Nanobody variants against the SoxXA-binding protein

The target was the SoxXA-binding protein from Gammaproteobacteria.

Target sequence: MKKLIPIIGLSLMLTGLAQASDDALKAAYESELQETQAAVEKAASVGGEWRDIRWKKSKKKFLPNAIKAAKAGDYVKALNLLDIAKFQAIAGYKQAMAQKNAGPRF

Starting nanobody, the first reference: EVQLVESGGGVVQPGRSLRLSCAASGFWPAKQNAHWVRQAPGKGLEWIGNININLNKPYNPSLKSLVTISRDDSTNTLYLQMNSLRAEDTAIYYCARMINTAIMEAYWGKGTLVTVSS

Predicted structure:
Amino acid sequence: MKKLIPIIGLSLMLTGLAQASDDALKAAYESELQETQAAVEKAASVGGEWRDIRWKKSKKKFLPNAIKAAKAGDYVKALNLLDIAKFQAIAGYKQAMAQKNAGPRF
Amino acid sequence: EVQLVESGGGVVQPGRSLRLSCAASGFWPAKQNAHWVRQAPGKGLEWIGNININLNKPYNPSLKSLVTISRDDSTNTLYLQMNSLRAEDTAIYYCARMINTAIMEAYWGKGTLVTVSS
């Protein structure tokens, strides 16, 4: 019932963007990058990777642009872009798995 | 247990506006990111935008001029304001959030149907 109410640690992570040092934000970025990359590869493995995640012809390229923001020192922007890329990987995975069981659809 | 319930869908004429709601039951940390996604008939899912823990509101650039996402933490409700609706905006609209990346899970509402018909 309160499983998503954060332990003290989650509350600190959410408010940590207001209180965190650059080292703490960088560590959060590195952890979220690994999770996001794994999710993208899993989506790709079933044909569910959406083009806006990292395809070179997309203007959005959420994952490469997250990496670029982090290289420029903007870890808040990087974390926001990683969240979008990760969610799109999960949604694309869901779509690909549903298409295996659906009729003619896209 | 968390449930997400979208509402506000219906039949509207082109050019009108519509506000969709996504109510979360139980606990919803005010700072967790939530996403709006839509699926037009016979099409794949299309990401609309999210609102993140810093209240930034990234949108799909194709939809940026048509939509606004907002959140009311006191009522655990997420909103999608859509303006100048067109026939191609006919879709089921979902709100969603990530649950567990390791198993590729997000929690999705049931969706609310918006039909834009002249």
């Amino acid at each position: 019932m309160k499983k998503l109410i954060p332990i003290i640690g989650l509350s600190l992570m959410l408010t940590g963007l207001a209180q965190a040092s650059d080292d703490a934000l960088k560590a959060a970025y590195e952890s979220e990058l690994q999770e996001t990359q794994a999710a993208v590869e899993k989506a790709a493995s079933v044909g569910g990777e959406w083009r806006d995640i990292r395809w070179k012809k997309s203007k959005k390229k959420f994952l490469p642009n997250a990496i670029k923001a982090a290289k420029a020192g903007d870890y808040v922007k990087a974390l926001n872009l990683l969240d979008i890329a990760k969610f799109q990987a999960i949604a694309g995975y869901k779509q690909a798995m549903a298409q295996k069981n659906a009729g003619p659809r896209f | 247990e968390v449930q997400l319930v979208e509402s506000g869908g219906g039949v509207v004429q082109p050019g009108r506006s519509l506000r969709l709601s996504c109510a979360a039951s139980g606990f919803w940390p005010a700072k967790q990111n939530a996403h709006w996604v839509r699926q037009a008939p016979g099409k794949g899912l299309e990401w609309i935008g999210n609102i993140n823990i810093n209240l930034n509101k990234p949108y799909n650039p194709s939809l940026k001029s048509l939509v606004t996402i907002s959140r009311d933490d006191s009522t655990n409700t997420l909103y999608l304001q859509m303006n100048s609706l067109r026939a191609e905006d006919t879709a089921i609209y979902y709100c969603a959030r990530m649950i567990n990346t390791a198993i590729m899970e997000a929690y999705w509402g049931k969706g609310t149907l918006v039909t834009v018909s002249s």

All structures and binding changes here came from computed predictions of each variant's interface, not from measurements.

1. The CDR3 pair p.Arg97Tyr/p.Met98Gln was predicted to bind far worse than the reference. Binder Arg97 had made no consistent contact, whereas Met98 had lain against target Lys86, Phe87 and Ile90. The variant could not be placed reliably on the target. A polar amide may have suited that largely hydrophobic patch less well than methionine, but the two mutations were not separated.

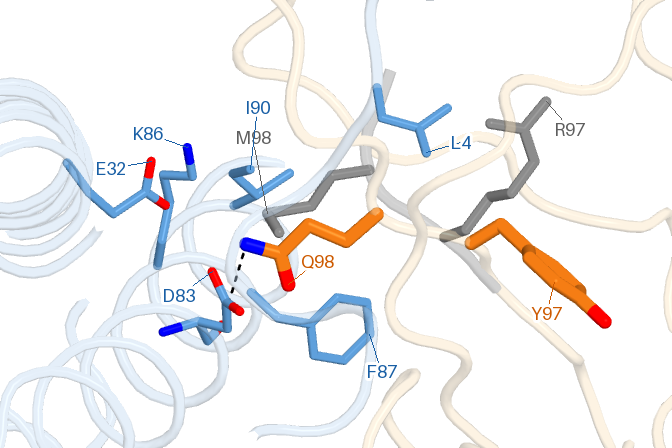
The p.Arg97Tyr/p.Met98Gln mutations with target Asp83, Lys86, Phe87 and Ile90, showing old side chains in gray, new ones in orange and target residues in blue. Dashes in these pictures mark polar contacts in a single prediction; the discussion ignores those that don't recur across predictions.

2. Combining p.Lys31Asn/p.Pro58Glu was predicted to boost binding, and this variant became the reference. Binder position 31 in CDR1 had no lasting contact in either form, and Glu58 in CDR2 rested on target Ile84 as proline had. Nearby, binder Asn50 gained a hydrogen bond to target Asn80 and contact with Ile84, while binder Met104 left target Ala89. Removing the rigid proline may have let CDR2 settle closer, although neither mutation could be credited alone.

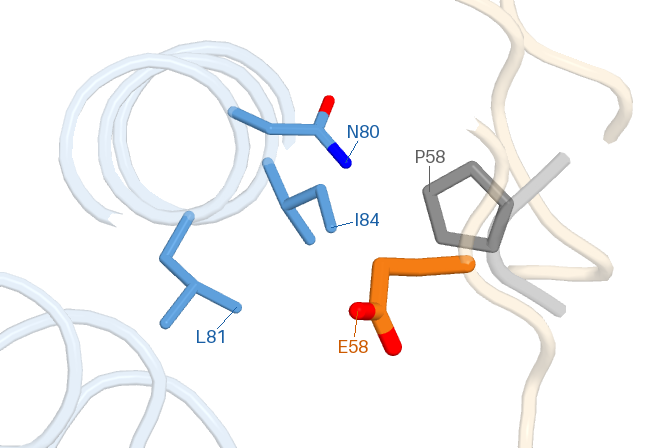
The p.Pro58Glu mutation with target Asn80, Leu81 and Ile84.

3. With p.Asn52Asp/p.Ala106Ser, the nanobody was predicted to bind worse. Binder position 52 in CDR2 grazed target Asn80 before and after. In CDR3, Ala106 had brushed target Phe87 and Ile90, and serine brushed Ile90 and Lys94. These faint contacts explained little. An acid near target Asp83 or a hydroxyl beside a hydrophobic surface could each have carried a cost.

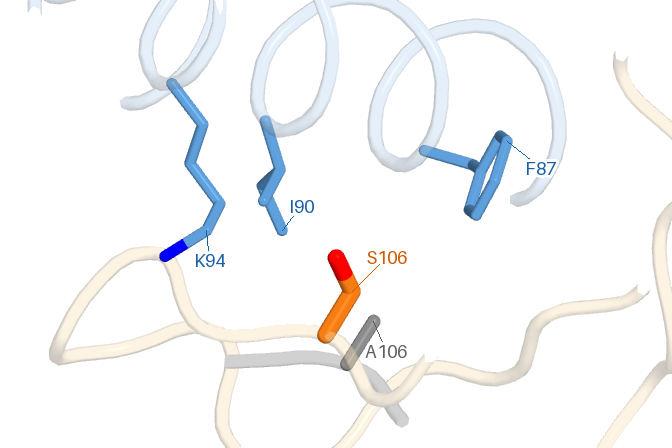
The p.Ala106Ser mutation with target Phe87, Ile90 and Lys94.

4. The CDR2 mutation p.Asn56Asp left predicted binding about the same and was not kept. Aspartate gave up the asparagine's glancing contact with target Val76 and Asn80, and binder Met104 regained target Ala89. The original side chain apparently contributed little at this edge of the interface.

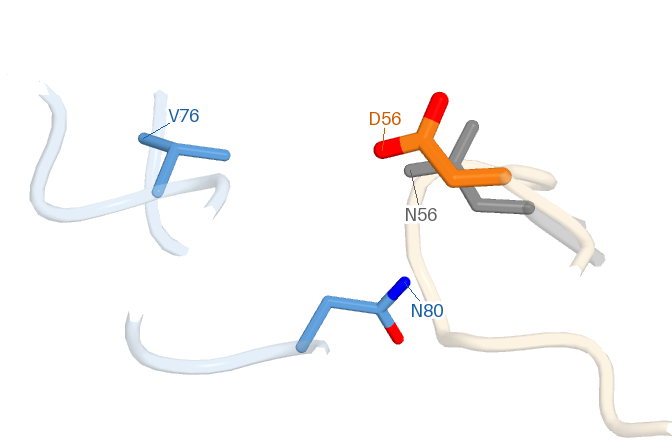
The p.Asn56Asp mutation with target Val76 and Asn80.

5. Together, p.Asn33Phe/p.Glu58Asp were predicted to diminish binding. In CDR1, Phe33 still touched target Asp83, but its ring could not supply the hydrogen bond that asparagine had made there. The shorter acid at binder position 58 stayed against target Ile84. The lost bond offered the clearer explanation, though either mutation could have contributed.

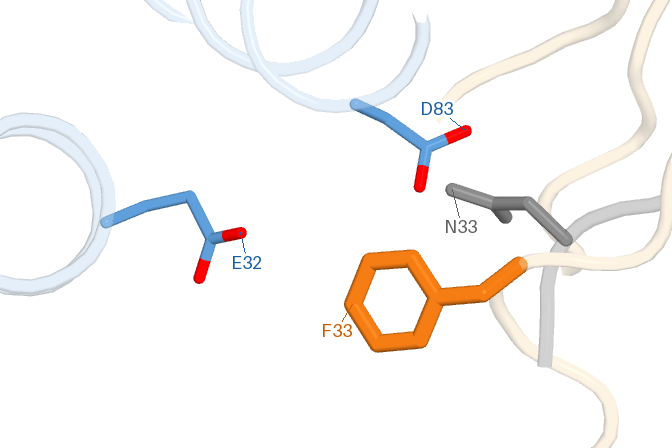
The p.Asn33Phe mutation with target Glu32 and Asp83.

6. Predicted binding was essentially unchanged by p.Lys57Ser, so the reference stood. This CDR2 lysine had only skimmed target Asn80, and serine made no regular contact. Neither the long side chain nor its positive charge seemed important.

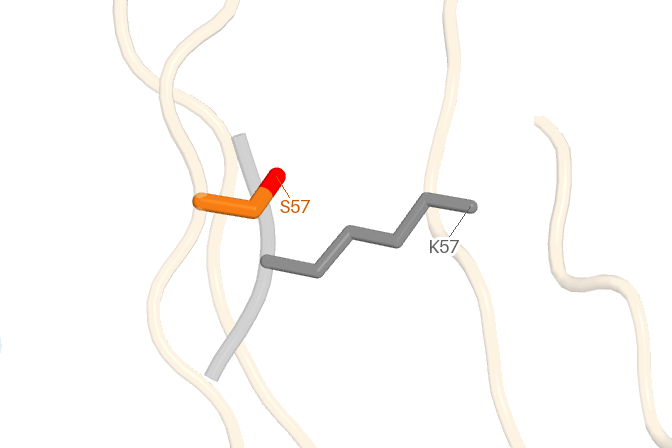
The p.Lys57Ser mutation, with no target residue near enough to draw.

7. The p.Asn50Ile variant was predicted to bind worse. Binder Asn50 in CDR2 had hydrogen-bonded to target Asn80 and Asp83 while leaning on Ile84. Isoleucine kept only the Ile84 contact, and binder His35 also stopped packing against target Asp83. Hydrophobic contact apparently could not replace the amide's bonds to this polar stretch of helix.

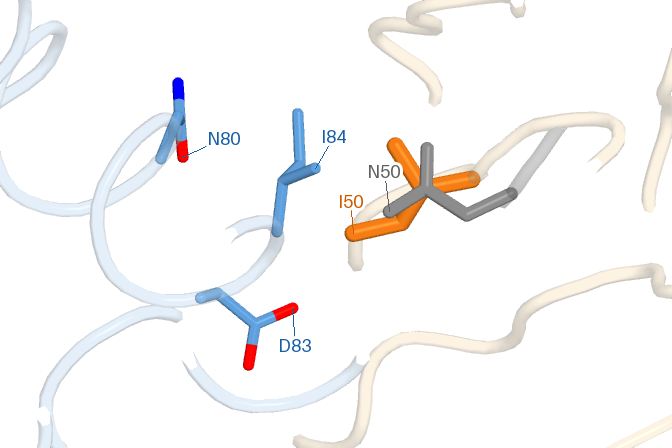
The p.Asn50Ile mutation with target Asn80, Asp83 and Ile84.

8. On its own, p.Met98Glu was predicted to diminish binding sharply. The CDR3 methionine had covered target Lys86, Phe87 and Ile90, and with glutamate no dependable arrangement of the complex emerged. Burying a carboxylate against the target's phenylalanine and isoleucine probably cost more than the nearby lysine could repay. That reading also fitted the glutamine in variant 1.

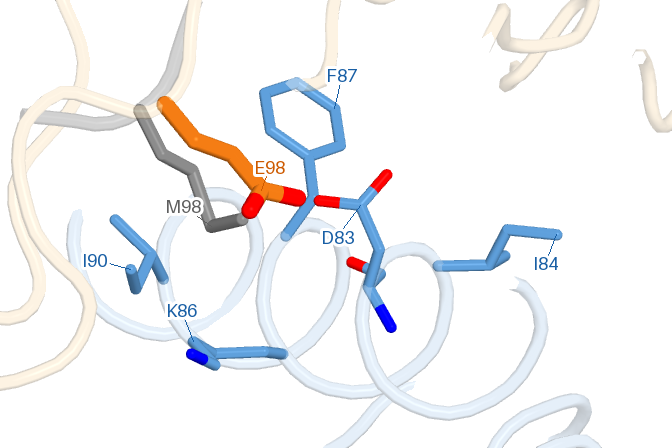
The p.Met98Glu mutation with target Lys86, Phe87 and Ile90.

9. The p.Ala96Glu/p.Ala106Phe variant was predicted to bind much worse. Both CDR3 alanines had faced target Phe87, with Ala96 directly against it and Ala106 lightly touching it and target Ile90. The variant's placement was too uncertain to assign new contacts. A buried charge, an oversized ring or both may have disrupted a space suited to methyl groups.

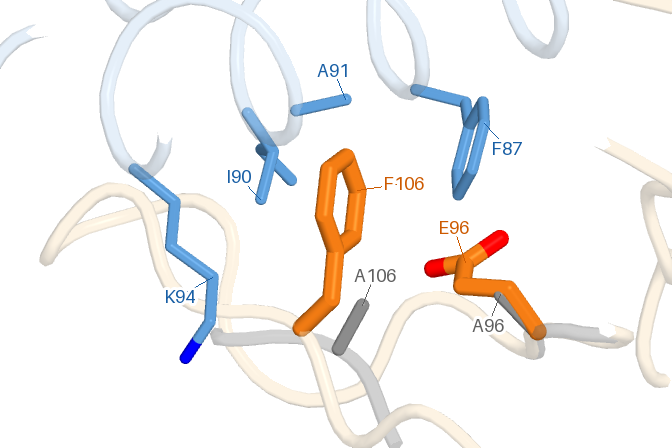
The p.Ala96Glu/p.Ala106Phe mutations with target Phe87, Ile90, Ala91 and Lys94.

10. In CDR1, p.Trp28Ile was predicted to boost binding and was carried into the reference. Neither side chain made sustained contact with the target, although binder Thr101 in CDR3 gained a hydrogen bond to target Glu35. An indirect effect on loop shape was possible, but contacts at the mutated position did not explain the gain.

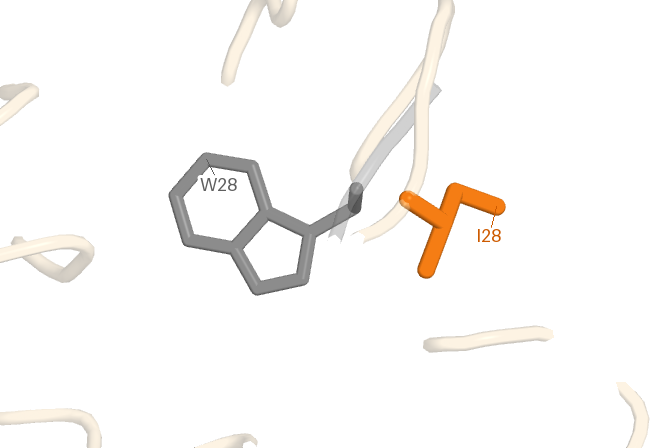
The p.Trp28Ile mutation, with no target residue near enough to draw.

11. Introducing p.His35Val/p.Ile99Phe was predicted to diminish binding greatly. His35 in CDR1 had hydrogen-bonded to target Asp83 and nestled against Ile84 and Phe87, while Ile99 in CDR3 had met target Lys86, Phe87 and Ile90. No trustworthy bound position remained. Valine could neither form the histidine's bond nor match its reach, a plausible cause, but the added bulk at binder position 99 could not be ruled out.

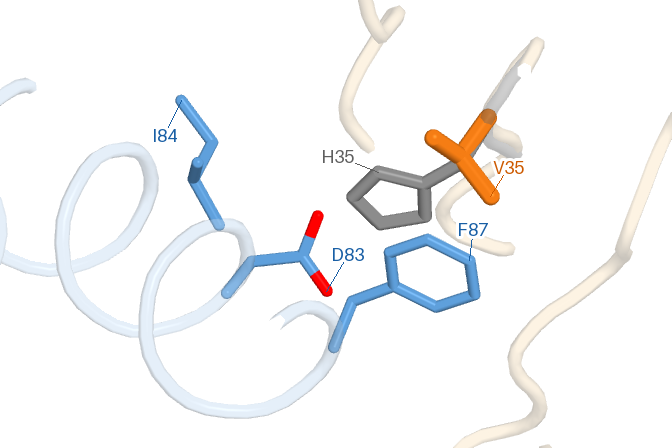
The p.His35Val mutation with target Asp83, Ile84 and Phe87.

12. With p.Asn50Gly, the nanobody was predicted to bind far worse. Removing the side chain ended its hydrogen bonds to target Asn80 and Asp83 and its contact with Ile84. The binder shifted, its His35 lost packing against target Asp83 and Ile84, and its Thr101 lost the bond to target Glu35. Isoleucine had at least preserved contact with target Ile84, which may explain its smaller penalty.

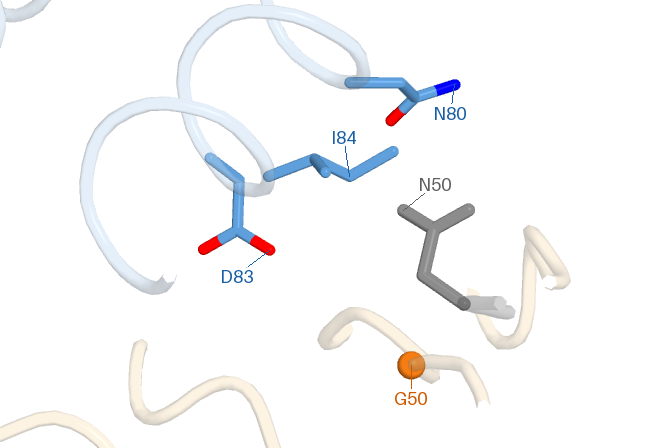
The p.Asn50Gly mutation with target Asn80, Asp83 and Ile84.

13. The CDR2 mutation p.Asn52Glu was predicted to diminish binding. In this reference, binder Asn52 hydrogen-bonded to target Asn80. Glutamate merely rested against that residue and brought a negative charge close to target Asp83. Binder His35 also lost target Ile84, and binder Thr101 lost its bond to target Glu35. Charge repulsion was a reasonable inference, consistent with the aspartate in variant 3.

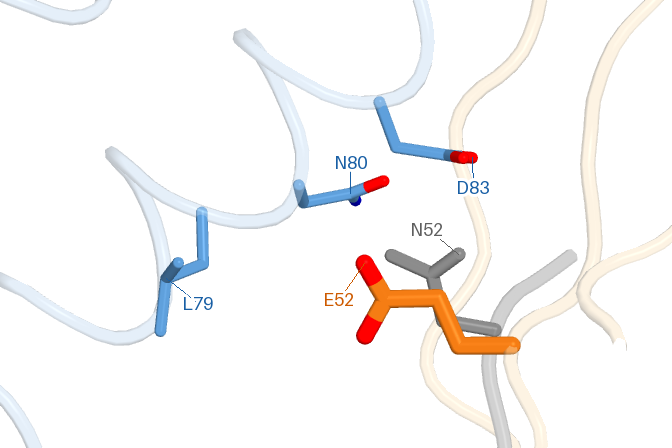
The p.Asn52Glu mutation with target Leu79, Asn80 and Asp83.

14. The p.Asn56Trp variant was predicted to bind about as well as the reference and was not retained. The indole lay against target Lys77 and Asn80, where asparagine had only grazed Val76 and Asn80, while binder Thr101 lost its bond to target Glu35. With both a small acid and a large aromatic tolerated, this position appeared permissive.

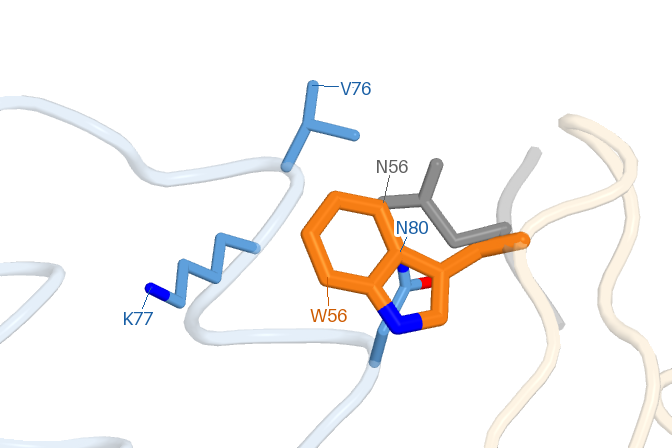
The p.Asn56Trp mutation with target Val76, Lys77 and Asn80.

15. With p.Ile99Arg in CDR3, the nanobody was predicted to bind better and became the reference. Isoleucine had touched target Lys86, Phe87 and Ile90, yet arginine made no persistent contact. Binder Thr101 also lost its bond to target Glu35 and its contact with Lys86. These losses did not explain the improvement, though they suggested that those contacts were dispensable.

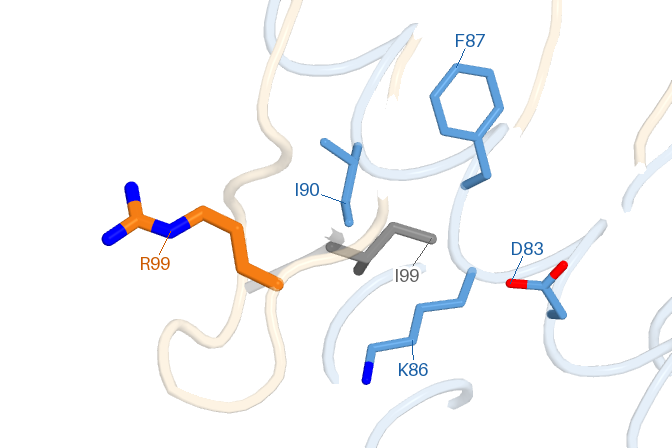
The p.Ile99Arg mutation with target Asp83, Lys86, Phe87 and Ile90.

16. The CDR2 pair p.Asn50Val/p.Ile53Pro was predicted to bind worse. Valine stayed on target Ile84 without the hydrogen bonds to Asn80 and Asp83, and binder position 53 had no stable contact before or after. The binder moved, its Met98 reaching target Asp83 as its His35 lost packing against target Asp83 and Ile84. The missing amide fitted variants 7 and 12, although proline may also have altered the loop.

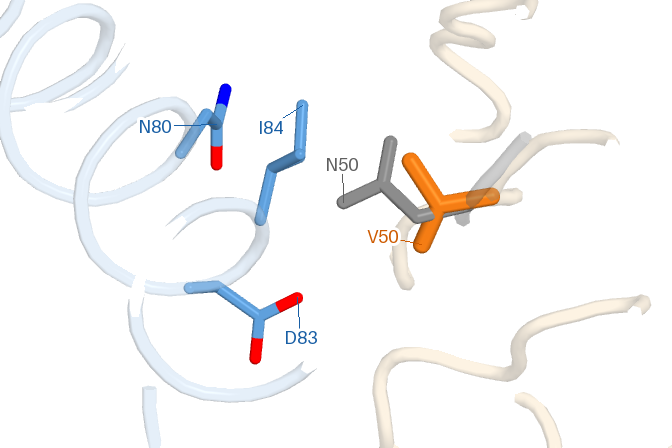
The p.Asn50Val mutation with target Asn80, Asp83 and Ile84.

17. Made alone, p.Asn33Phe was predicted to diminish binding. The ring contacted target Asn80 and Asp83 but gave up the hydrogen bond to Asp83. Binder Asn52 also lost its bond to target Asn80, and binder His35 left target Ile84. This isolated a mutation from variant 5 and suggested that a bulky nonpolar group disturbed the surrounding polar network.

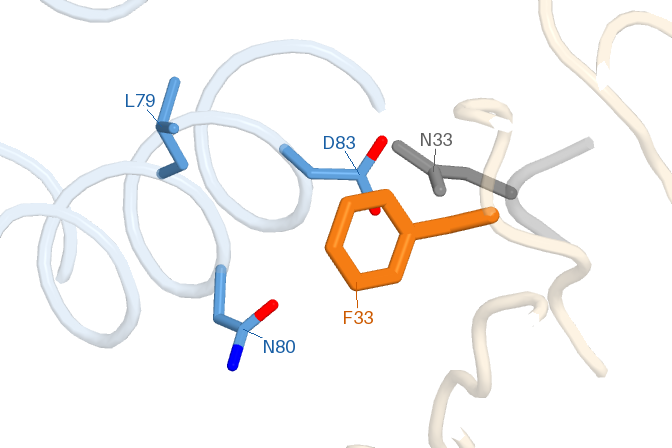
The p.Asn33Phe mutation with target Leu79, Asn80 and Asp83.

18. The charge reversal p.Glu58Arg gave a variant predicted to bind worse. In this reference, binder Glu58 formed a salt bridge with target Lys60 besides touching Ile84. Arginine lay against target Leu81 and Ile84, but forfeited the bridge and approached the like-charged target Lys77. Binder Asn52 lost its bond to target Asn80 too. Unfavorable electrostatics probably outweighed the extra packing.

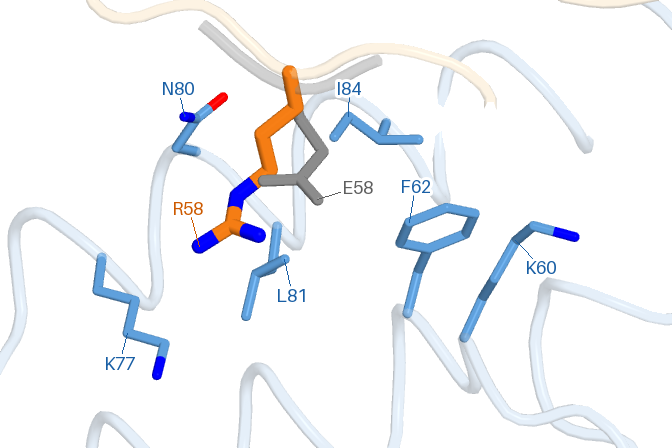
The p.Glu58Arg mutation with target Lys60, Lys77, Leu81 and Ile84.

19. In CDR3, p.Ala106Tyr was predicted to diminish binding severely. Alanine had just reached target Ile90, whereas tyrosine pressed on Phe87 and Ile90 and hydrogen-bonded to Asp83. However, the binder changed position, and its Met98 came away from target Lys86, Phe87 and Ile90. The ring seemed to displace a more valuable contact, in keeping with possible crowding by phenylalanine in variant 9.

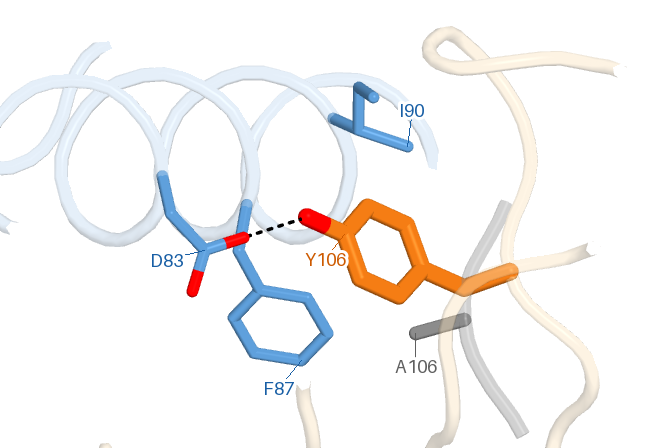
The p.Ala106Tyr mutation with target Asp83, Phe87 and Ile90.

The best design was variant 15, carrying p.Trp28Ile/p.Lys31Asn/p.Pro58Glu/p.Ile99Arg. It was predicted to bind far better than the starting nanobody, with moderate confidence in the modelled interface.

Final sequence: EVQLVESGGGVVQPGRSLRLSCAASGFIPANQNAHWVRQAPGKGLEWIGNININLNKEYNPSLKSLVTISRDDSTNTLYLQMNSLRAEDTAIYYCARMRNTAIMEAYWGKGTLVTVSS

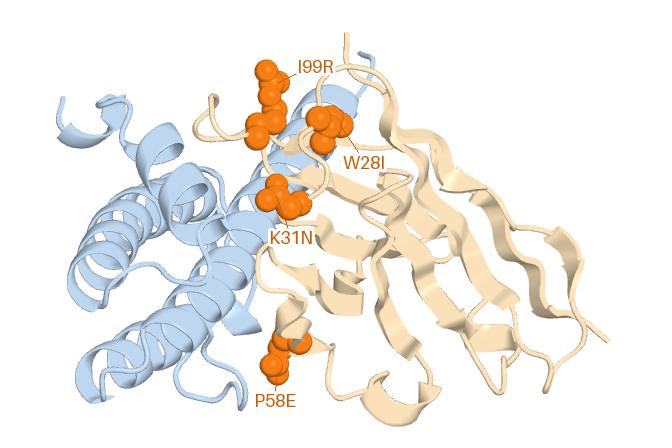
The whole final complex, with the target in pale blue, the binder in pale orange and side chains differing from the start as orange spheres.

The predictions favored a close hydrophobic fit around target Phe87 and Ile90. Binder Met98 supplied a flexible nonpolar side chain there, with small alanines at 96 and 106, while Met104 reached target Ala39, Lys42, Ile90 and Tyr93. Framework Val37, Trp47 and Trp108 also met target Phe87, and framework Leu45 contacted target Trp50, Ala91 and Gln95. These framework residues and Met104 were never varied, so their roles rested on modelled contacts alone.

Around target Asn80 and Asp83, the predictions favored neutral hydrogen-bonding side chains, namely binder Asn33, Asn50, Asn52 and probably His35. Glutamate suited binder position 58, within reach of target Lys60. Binder positions 56 and 57 tolerated change, and Ile28 and Arg99 improved predicted binding without steady target contact. The predictions argued against nonpolar replacements at binder positions 33 and 50, glycine at 50, acids at 52 and 98, arginine at 58 and a large aromatic at 106, even where the new side chain added contacts.